Mutations in an antibody Fv modelled against a DUF5818 domain-containing protein

The site on this DUF5818 domain-containing protein from Polymorphobacter posed a mixed chemical problem. Its loops and strands carried acidic side chains, which are costly to bury without polar partners, while a neighbouring helix presented proline, histidine and tryptophan rings. All structures and binding effects described here were computed, and none was measured.

Target sequence: MPCSTHHSLKGRLVATRHGFALDTDSGGRWRLDITDPHAATWLVSKQVVVTGPRAGVDLLEVDMITLPD

Starting Fv: VH: QVQLVQSGAEVKKPGASVKVSCKASGYTLTYSAVHWVRQAPGQGLEWMGRINPQAGDTKYAPRLQDRVTMTRDTSTSTVYMELSSLRSEDTAVYYCASYYRRGLYWGQGTTVTVSS VL: DVVMTQSPLSLPVTLGQPASISCKSSQSVVWSKGKTYLNWFQQRPGQSPRRLIYQVSNRSPGVPDRFSGSGSGTDFTLKISRVEAEDVGVYYCLQITLDPILFGQGTRLEIK

Predicted starting complex, target first:
């Protein structure tokens, strides 16, 4: 099995000039690599849970975006 | 295993309607848009529209918007595409496609033949 | 509407040689936040399409590194560094930035 860190992060989904990002409750911002922007657009400004492997210092490759319980 | 399974082939007469289903297996349709794309024999791909399965909102290609309706049933992880007022030029293979994780999955295609 | 124009529409290539396919959009396809959602798809005979390249230059999982994408604004290119027999098929560019989503006309790649 590859040694990868798979994250589940909660925060507010934002659209920035460089793409989508997640503002986490701890105050950090993660850049999001999303392959279908229509999957994310309707969730902008909402609290979401984003899951996927880390691909860089502040970059997450997105597997799923869901609304919290 | 993750897959999109479409309903079977249809033969229709001009003026009729067709409704094609696309069921997700191995995962639950959630936030990802489900796109419908068709391909007439010997022709390229034509985007028909998309539906957001969770919210139910849709966007249709302008060329088809008067005749196409997309719906979903979240309890069965199924989306539907209905095309009305069929014409011979609607003869095509109809595909659904959806993202899951970082993959893009296509249904196997549904052949719709419109002939008098 | 954003029209996607591919060239060439027919591309015969000798095995092992490079191939290049151009895709031009009638207007800029840069997302309002600087992202460009320009994809390349491959459709082998009798099969459903598969995505090769997303966001201009990123290879989808399982796509060989002989495939590369580039471009910006309105001009985009798919390159195959060394064509193999399994590369036969039709190649489509697609932008998903602006509605309606329109595919390019397709480029049919054949081994000559």
């Amino acid at each position: 099995m590859p040694c990868s860190t798979h994250h589940s992060l909660k925060g507010r989904l934002v659209a920035t000039r460089h793409g989508f990002a997640l503002d986490t409750d701890s105050g950090g911002r993660w850049r999001l690599d999303i392959t279908d922007p229509h999957a994310a657009t309707w969730l902008v400004s909402k609290q979401v849970v984003v899951t996927g492997p880390r691909a860089g210092v502040d970059l997450l490759e997105v597997d799923m975006i869901t609304l919290p319980d | 295993q993750v897959q999109l399974v479409q309903s079977g082939a249809e033969v229709k007469k001009p003026g009729a309607s067709v409704k094609v289903s696309c069921k997700a297996s191995g995962y639950t349709l959630t936030y990802s848009a489900v796109h419908w794309v068709r391909q007439a024999p010997g022709q390229g791909l034509e985007w028909m529209g998309r539906i957001n399965p969770q919210a139910g909102d849709t966007k249709y290609a302008p060329r088809l918007q008067d005749r196409v309706t997309m719906t979903r049933d979240t309890s069965t992880s199924t989306v539907y595409m209905e095309l009305s007022s069929l014409r011979s030029e609607d003869t095509a293979v109809y595909y659904c496609a959806s993202y899951y994780r970082r993959g893009l999955y296509w249904g196997q295609g549904t052949t719709v033949t419109v002939s008098s | 509407d954003v029209v996607m124009t591919q060239s060439p529409l027919s591309l015969p290539v000798t095995l092992g040689q490079p191939a290049s396919i151009s895709c031009k959009s009638s207007q800029s396809v840069v997302w309002s936040k600087g992202k460009t959602y320009l994809n390349w798809f491959q459709q082998r005979p009798g099969q459903s399409p598969r995505r090769l390249i997303y966001q201009v230059s990123n290879r989808s999982p399982g796509v060989p590194d002989r495939f590369s994408g580039s471009g910006s604004g309105t001009d985009f290119t798919l390159k195959i560094s060394r064509v193999e027999a399994e590369d036969v098929g039709v190649y489509y560019c697609l932008q998903i930035t602006l509605d309606p989503i329109l595919f390019g006309q397709g480029t049919r790649l054949e081994i000559k």

Binder residues are marked HC (heavy chain) or LC (light chain), and unmarked residues belong to the target. Numbering is sequential along each chain. Every round was compared with the parent sequence, the best design up to that point.

According to the structural model, LC Lys33Asn/Tyr54Phe/Pro100Gly increased binding in round 1, and all three mutations were kept. In CDR-L1, LC Lys33 had rested against Arg17, pairing like charges, whereas the neutral asparagine hydrogen-bonded to the Leu32 backbone. Framework position LC 54 lost its contact with Thr35, and LC Gly100 in CDR-L3 only grazed His38. Elsewhere, HC His35 gained a hydrogen bond to Asp36, although LC Ile96 lost one to His38. Relief of charge repulsion may have helped, but no mutation could be credited individually.

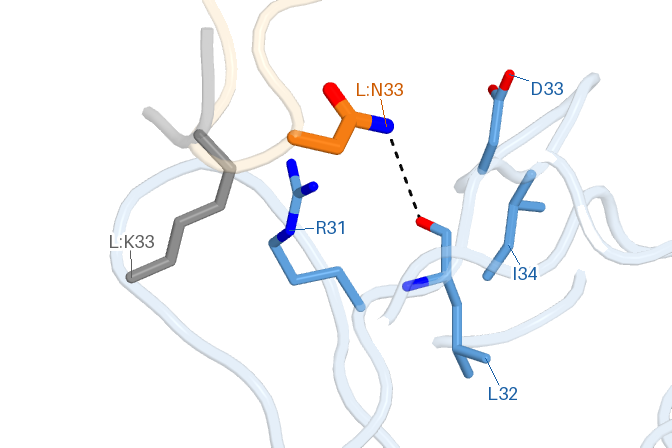
LC Lys33Asn near target Leu32 and Asp33, with the old side chain gray, the new one orange and target residues blue. Here and below, any dashes link polar atoms that lie close in one sampled model; the text counts only contacts that most of the models share.

After HC Tyr31Phe/Asp57Gly in round 2, the binder showed a predicted loss in affinity relative to the parent sequence. HC Tyr31 in CDR-H1 had packed against Trp42 and Thr66, while HC Asp57 in CDR-H2 had brushed Thr41 and Trp42. The variant could not be placed reliably, leaving open whether the missing hydroxyl or the flexible glycine mattered more.

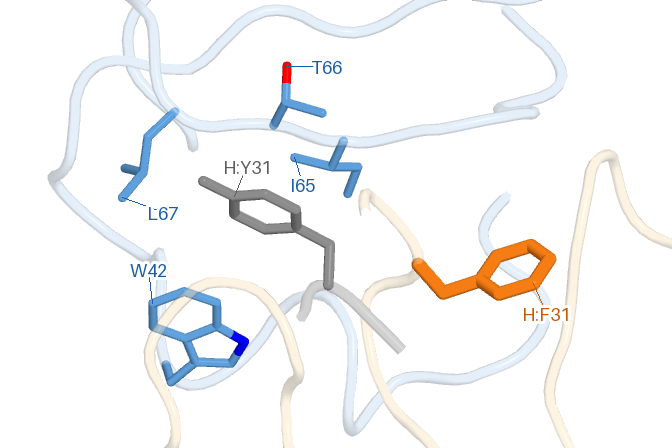
HC Tyr31Phe with target Trp42 and Thr66.

Computed binding of the round 3 variant, HC Tyr31Ser/LC Ile96Ser, was impaired. Small polar serines replaced both the ring beside Trp42 and the CDR-L3 side chain lying against Pro37. Less nonpolar packing was a plausible cause, although the binding geometry remained unresolved.

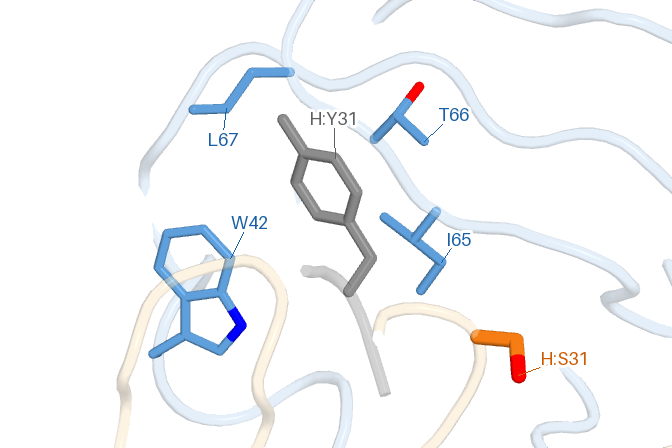
HC Tyr31Ser with target Trp42 and Thr66.

In round 4, the HC Arg102Val form was predicted to perform worse than the parent sequence. This CDR-H3 arginine had formed a salt bridge with Glu61. No dependable complex emerged, but the single substitution suggested that the acidic patch needed the reach or charge of arginine, both of which valine lacks.

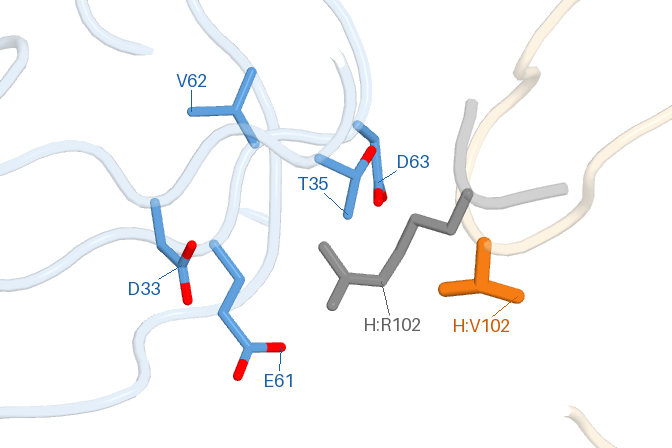
HC Arg102Val with target Asp33 and Glu61.

The binder bearing HC Arg102Asn/LC Trp31Tyr, in round 5, was expected to engage the target less tightly than the parent sequence. Asparagine could not reproduce the Glu61 salt bridge, and tyrosine offered a smaller ring where LC Trp31 in CDR-L1 had met His18, Gly19 and Pro37. The new contacts were uncertain, though losing the arginine might have sufficed.

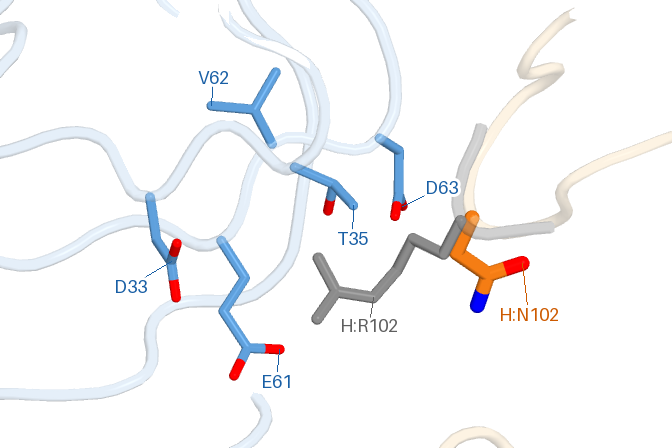
HC Arg102Asn with target Asp33 and Glu61.

The model estimated that HC Tyr31Glu/Arg101Glu greatly diminished binding in round 6, and it gave no trustworthy pose. HC Arg101 in CDR-H3 had paired with Asp63, so reversing its charge probably introduced repulsion. The other glutamate replaced the aromatic ring against Trp42 and Thr66.

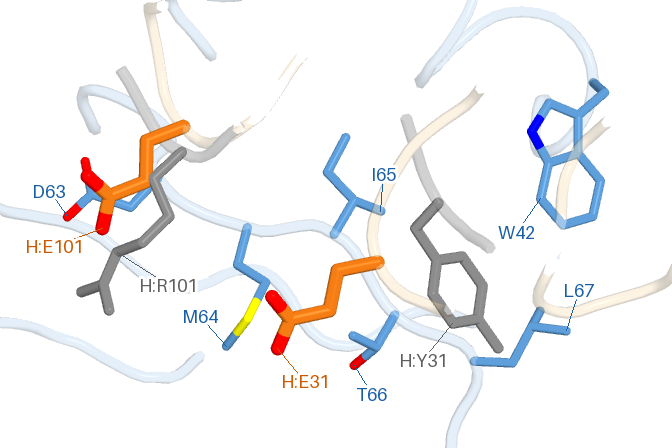
HC Tyr31Glu/Arg101Glu with target Trp42, Asp63 and Thr66.

According to the model, HC Arg101Asn/LC Val30Leu decreased binding in round 7. The Asp63 salt bridge gave way to a glancing contact, and position LC 30 in CDR-L1 lost its marginal touch on His18. The missing ion pair seemed the likelier cause.

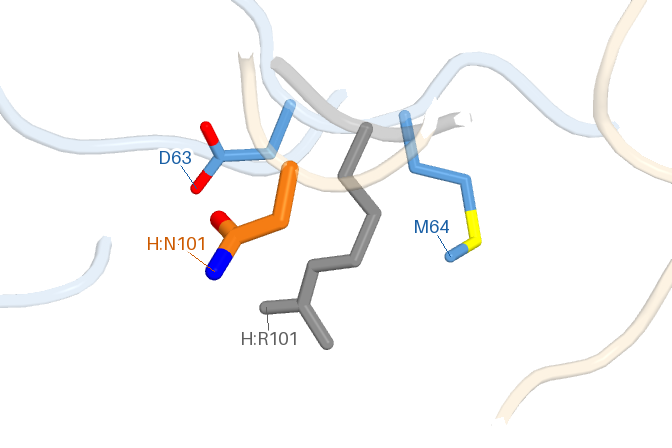
HC Arg101Asn with target Asp63 and Met64.

Round 8, HC Arg102Lys/LC Ser32Thr, brought a large predicted loss in affinity, with no well-defined complex. Lysine preserved the charge facing Glu61 but lacked arginine's forked hydrogen-bonding group. In CDR-L1, LC Ser32 had shared a backbone hydrogen bond with His18, which a branched threonine might have disturbed. Either mutation could have been responsible.

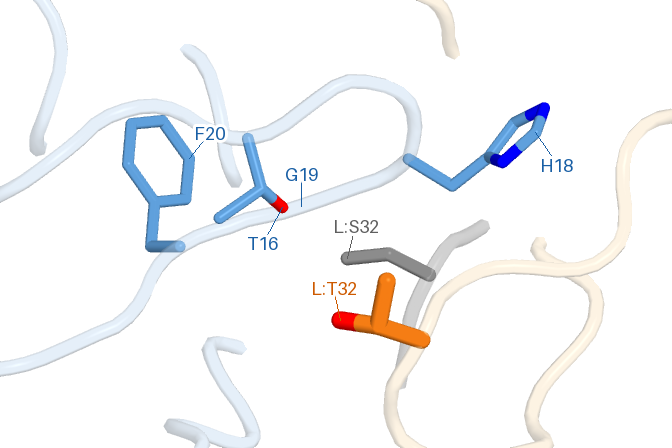
LC Ser32Thr with target His18 and Gly19.

Modelled binding was improved in round 9 by HC Asp57Glu/LC Tyr37Trp, and both were carried forward. The longer glutamate packed against Trp42, which aspartate had scarcely reached. In CDR-L1, tryptophan preserved the tyrosine's hydrogen bond to the Ile34 backbone and its contacts with Thr35 and Pro37, while adding packing on Ile34. HC Asn52 also gained a hydrogen bond to Trp42, although LC Trp31 left Pro37. Fuller coverage by the two larger side chains may explain the gain.

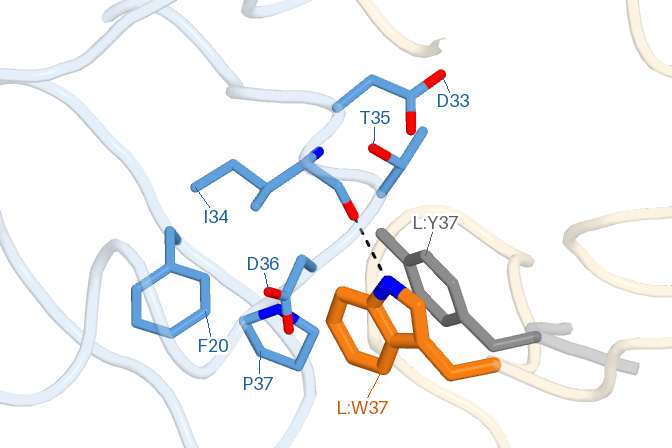
LC Tyr37Trp with target Ile34, Thr35 and Pro37.

The HC Arg50Thr/Arg102Tyr form of round 10 was predicted to perform far worse than the parent sequence. HC Arg50 in CDR-H2 had hydrogen-bonded to and lain against His38, and HC Arg102 had by then formed a salt bridge with Asp33. Two polar anchors were probably lost together, although the variant's placement was unreliable.

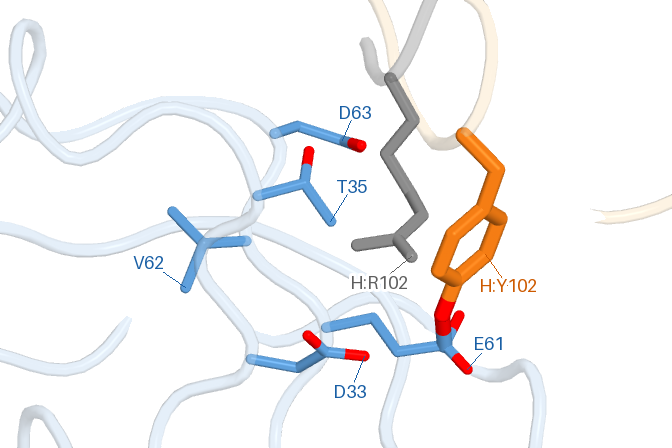
HC Arg102Tyr with target Asp33 and Glu61.

In round 11, the binder bearing HC Tyr31Thr/Asn52Leu engaged the modelled target less tightly than the parent sequence did. Threonine exchanged the tyrosine's packing on Met64 and Thr66 for contacts with Leu43 and Ile65, including a hydrogen bond to the latter's backbone. In CDR-H2, leucine lay against Ala39 and Trp42 but could not make the asparagine's hydrogen bonds to Trp42 and the His38 backbone. The new contacts apparently did not compensate.

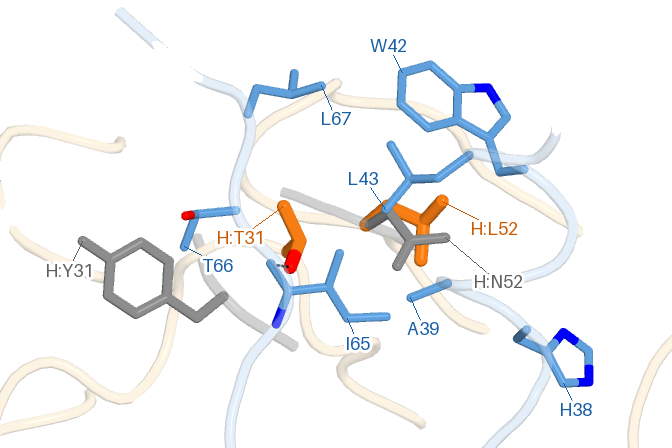
HC Tyr31Thr/Asn52Leu with target His38, Trp42 and Ile65.

The model estimated that LC Trp31Phe boosted binding in round 12, and it entered the parent sequence. The tryptophan had lain against His18 and Gly19, whereas phenylalanine settled on Pro37. Aromatic faces pack well against proline, and the smaller ring may have fitted there more easily.

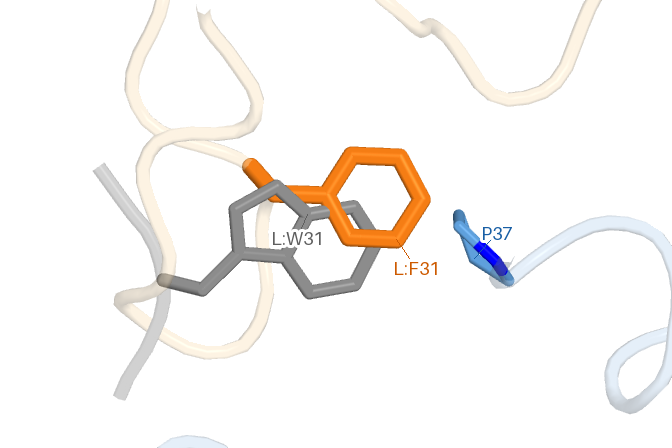
LC Trp31Phe with target Pro37.

According to the structural model, HC Asn52Asp/LC Ile96Thr sharply decreased binding in round 13. Aspartate cannot donate a hydrogen bond to the His38 backbone as asparagine can, and threonine offered Pro37 less nonpolar surface. Without a credible pose, both explanations remained tentative.

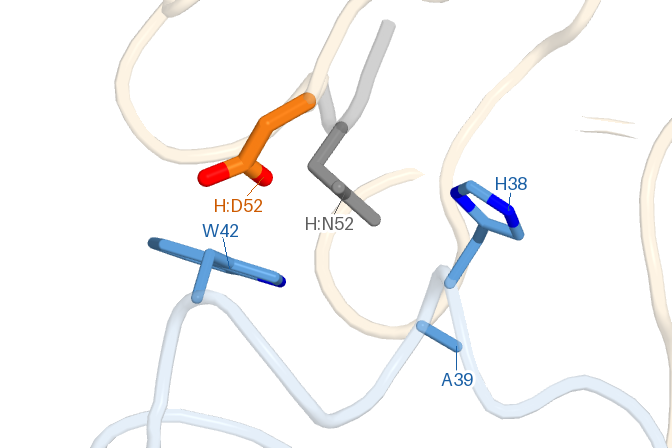
HC Asn52Asp with target His38 and Trp42.

After HC Leu104Ser/LC Ile101Tyr in round 14, the binder showed a predicted gain in affinity, and both mutations were retained. Position HC 104 in CDR-H3 made no lasting target contact before or after. In CDR-L3, tyrosine hydrogen-bonded to Asp36, where isoleucine had made no stable contact. HC Tyr100 also gained a hydrogen bond to Asp63, as HC Arg101 shifted its packing from Asp63 to Pro53. The new carboxylate partners offered a reasonable explanation, although an indirect effect of the serine could not be excluded.

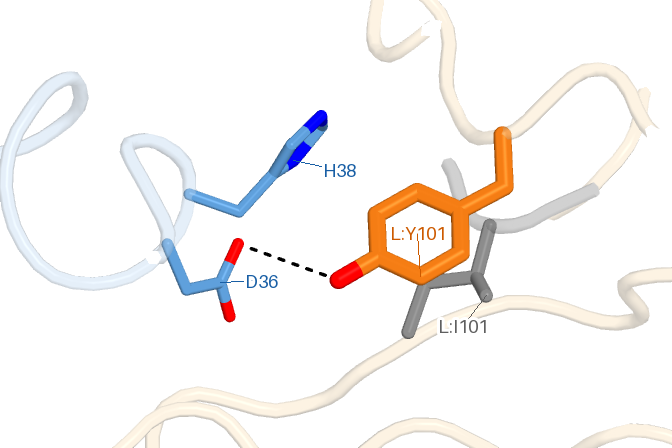
LC Ile101Tyr with target Asp36 and His38.

Computed binding of the round 15 variant, HC Tyr31Phe/Glu57Val, was essentially unchanged, and the parent sequence stood. Phenylalanine stayed on Met64 while trading Thr66 for Asp63, and valine preserved the packing on Trp42, although HC Asn52 lost its hydrogen bond to that residue. Neither the hydroxyl nor the negative charge appeared essential in this background.

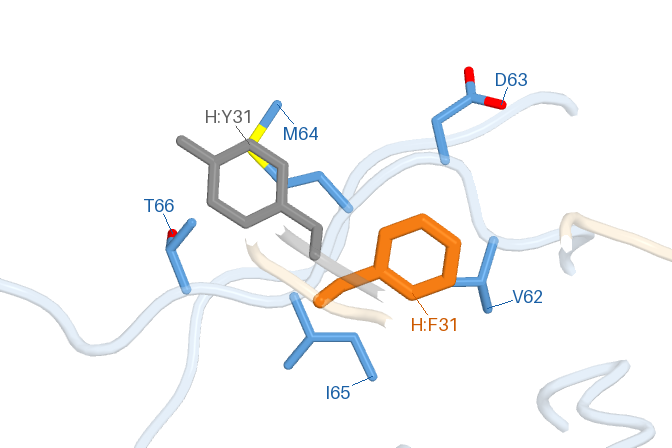
HC Tyr31Phe with target Asp63, Met64 and Thr66.

In round 16, the HC Glu57Thr/LC Gln55Lys/LC Leu98Asn form performed far worse than the parent sequence in the prediction. In CDR-L2, lysine gained a salt bridge to Asp33 but gave up the glutamine's hydrogen bond to the Ile34 backbone. The threonine hardly reached Trp42, and position LC 98 in CDR-L3 lost its packing on Thr41. Hydrogen bonds from HC Asn52 to His38 and HC Tyr100 to Asp63 also disappeared. One added ion pair seemed unable to offset these losses.

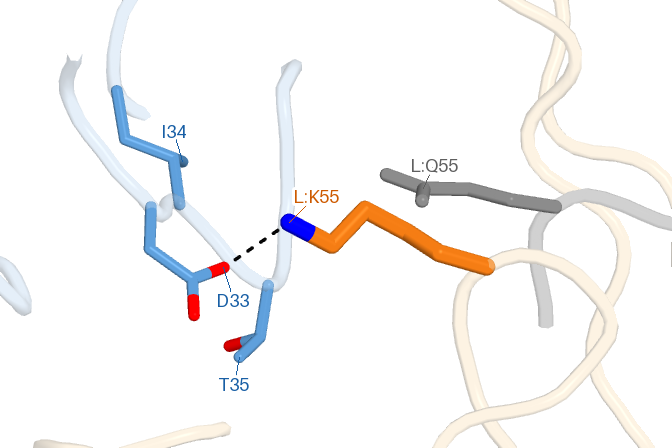
LC Gln55Lys with target Asp33 and Ile34.

The binder bearing HC Ala33Tyr/LC Trp37Phe, in round 17, was expected to engage the target much less tightly than the parent sequence. HC Ala33 in CDR-H1 had sat against His38 and Ala39, probably leaving little room for tyrosine. Phenylalanine shrank a ring that had spanned Phe20, Ile34, Thr35 and Pro37. No convincing arrangement was found to distinguish these effects.

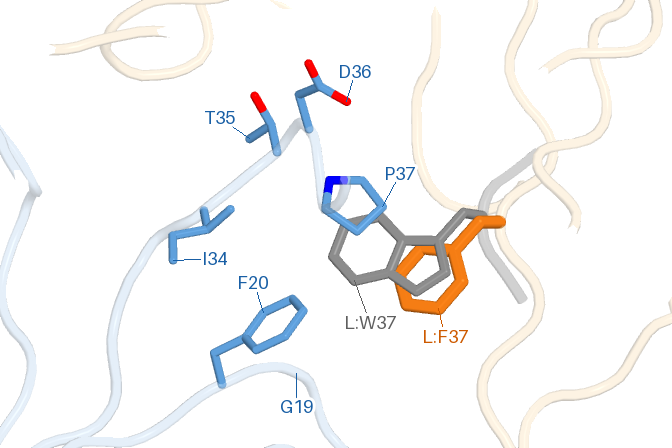
LC Trp37Phe with target Phe20, Ile34, Thr35 and Pro37.

The model estimated that HC Asn52Leu alone greatly diminished binding in round 18. Leucine still touched Trp42, but the hydrogen bonds to Trp42 and His38 vanished, along with those from nearby HC Gln54 to the Ile65 and Leu67 backbones. The asparagine amide thus appeared to help hold CDR-H2 in position.

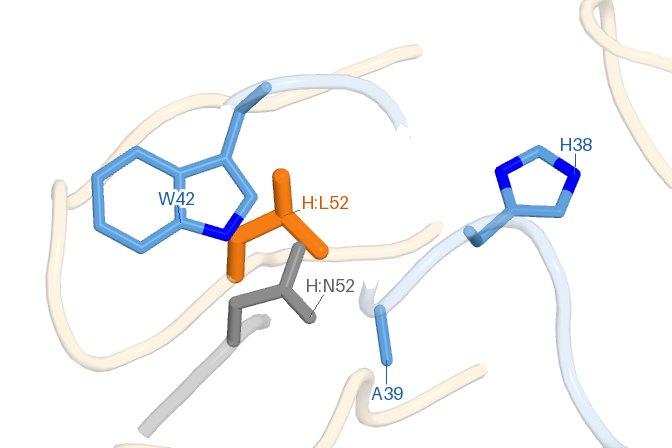
HC Asn52Leu with target His38 and Trp42.

The best design was that of round 14, carrying HC Asp57Glu/Leu104Ser and LC Trp31Phe/Lys33Asn/Tyr37Trp/Tyr54Phe/Pro100Gly/Ile101Tyr. It was predicted to bind far better than the starting Fv, and its interface was modelled with confidence.

Final Fv: VH: QVQLVQSGAEVKKPGASVKVSCKASGYTLTYSAVHWVRQAPGQGLEWMGRINPQAGETKYAPRLQDRVTMTRDTSTSTVYMELSSLRSEDTAVYYCASYYRRGSYWGQGTTVTVSS VL: DVVMTQSPLSLPVTLGQPASISCKSSQSVVFSNGKTWLNWFQQRPGQSPRRLIFQVSNRSPGVPDRFSGSGSGTDFTLKISRVEAEDVGVYYCLQITLDGYLFGQGTRLEIK

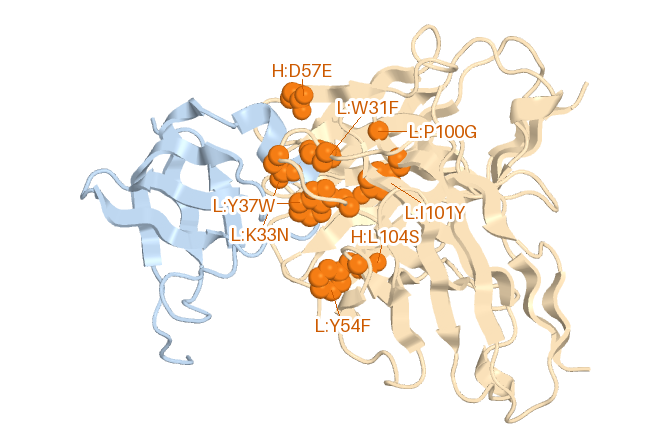
The final complex, with the target pale blue, the binder pale orange and side chains that differ from the start as orange spheres.

Overall, the predictions favored arginines at HC 101 and HC 102 facing Asp33, Glu61 and Asp63, and hydrogen-bond donors at HC His35 and LC Tyr101 for Asp36. Around Pro37 they favored nonpolar surface from LC Phe31, LC Trp37 and LC Ile96. The helix bearing His38 and Trp42 was best met by HC Arg50, a small HC Ala33 and the amide of HC Asn52, with glutamate or valine at HC 57 and an aromatic ring at HC 31 beside Met64. Single mutations argued most directly for phenylalanine at LC 31 and against replacing HC Arg102 or HC Asn52 with an aliphatic residue. Combined mutations suggested also avoiding negative charge opposite the acidic patch, bulk at HC 33 and small polar residues against Pro37.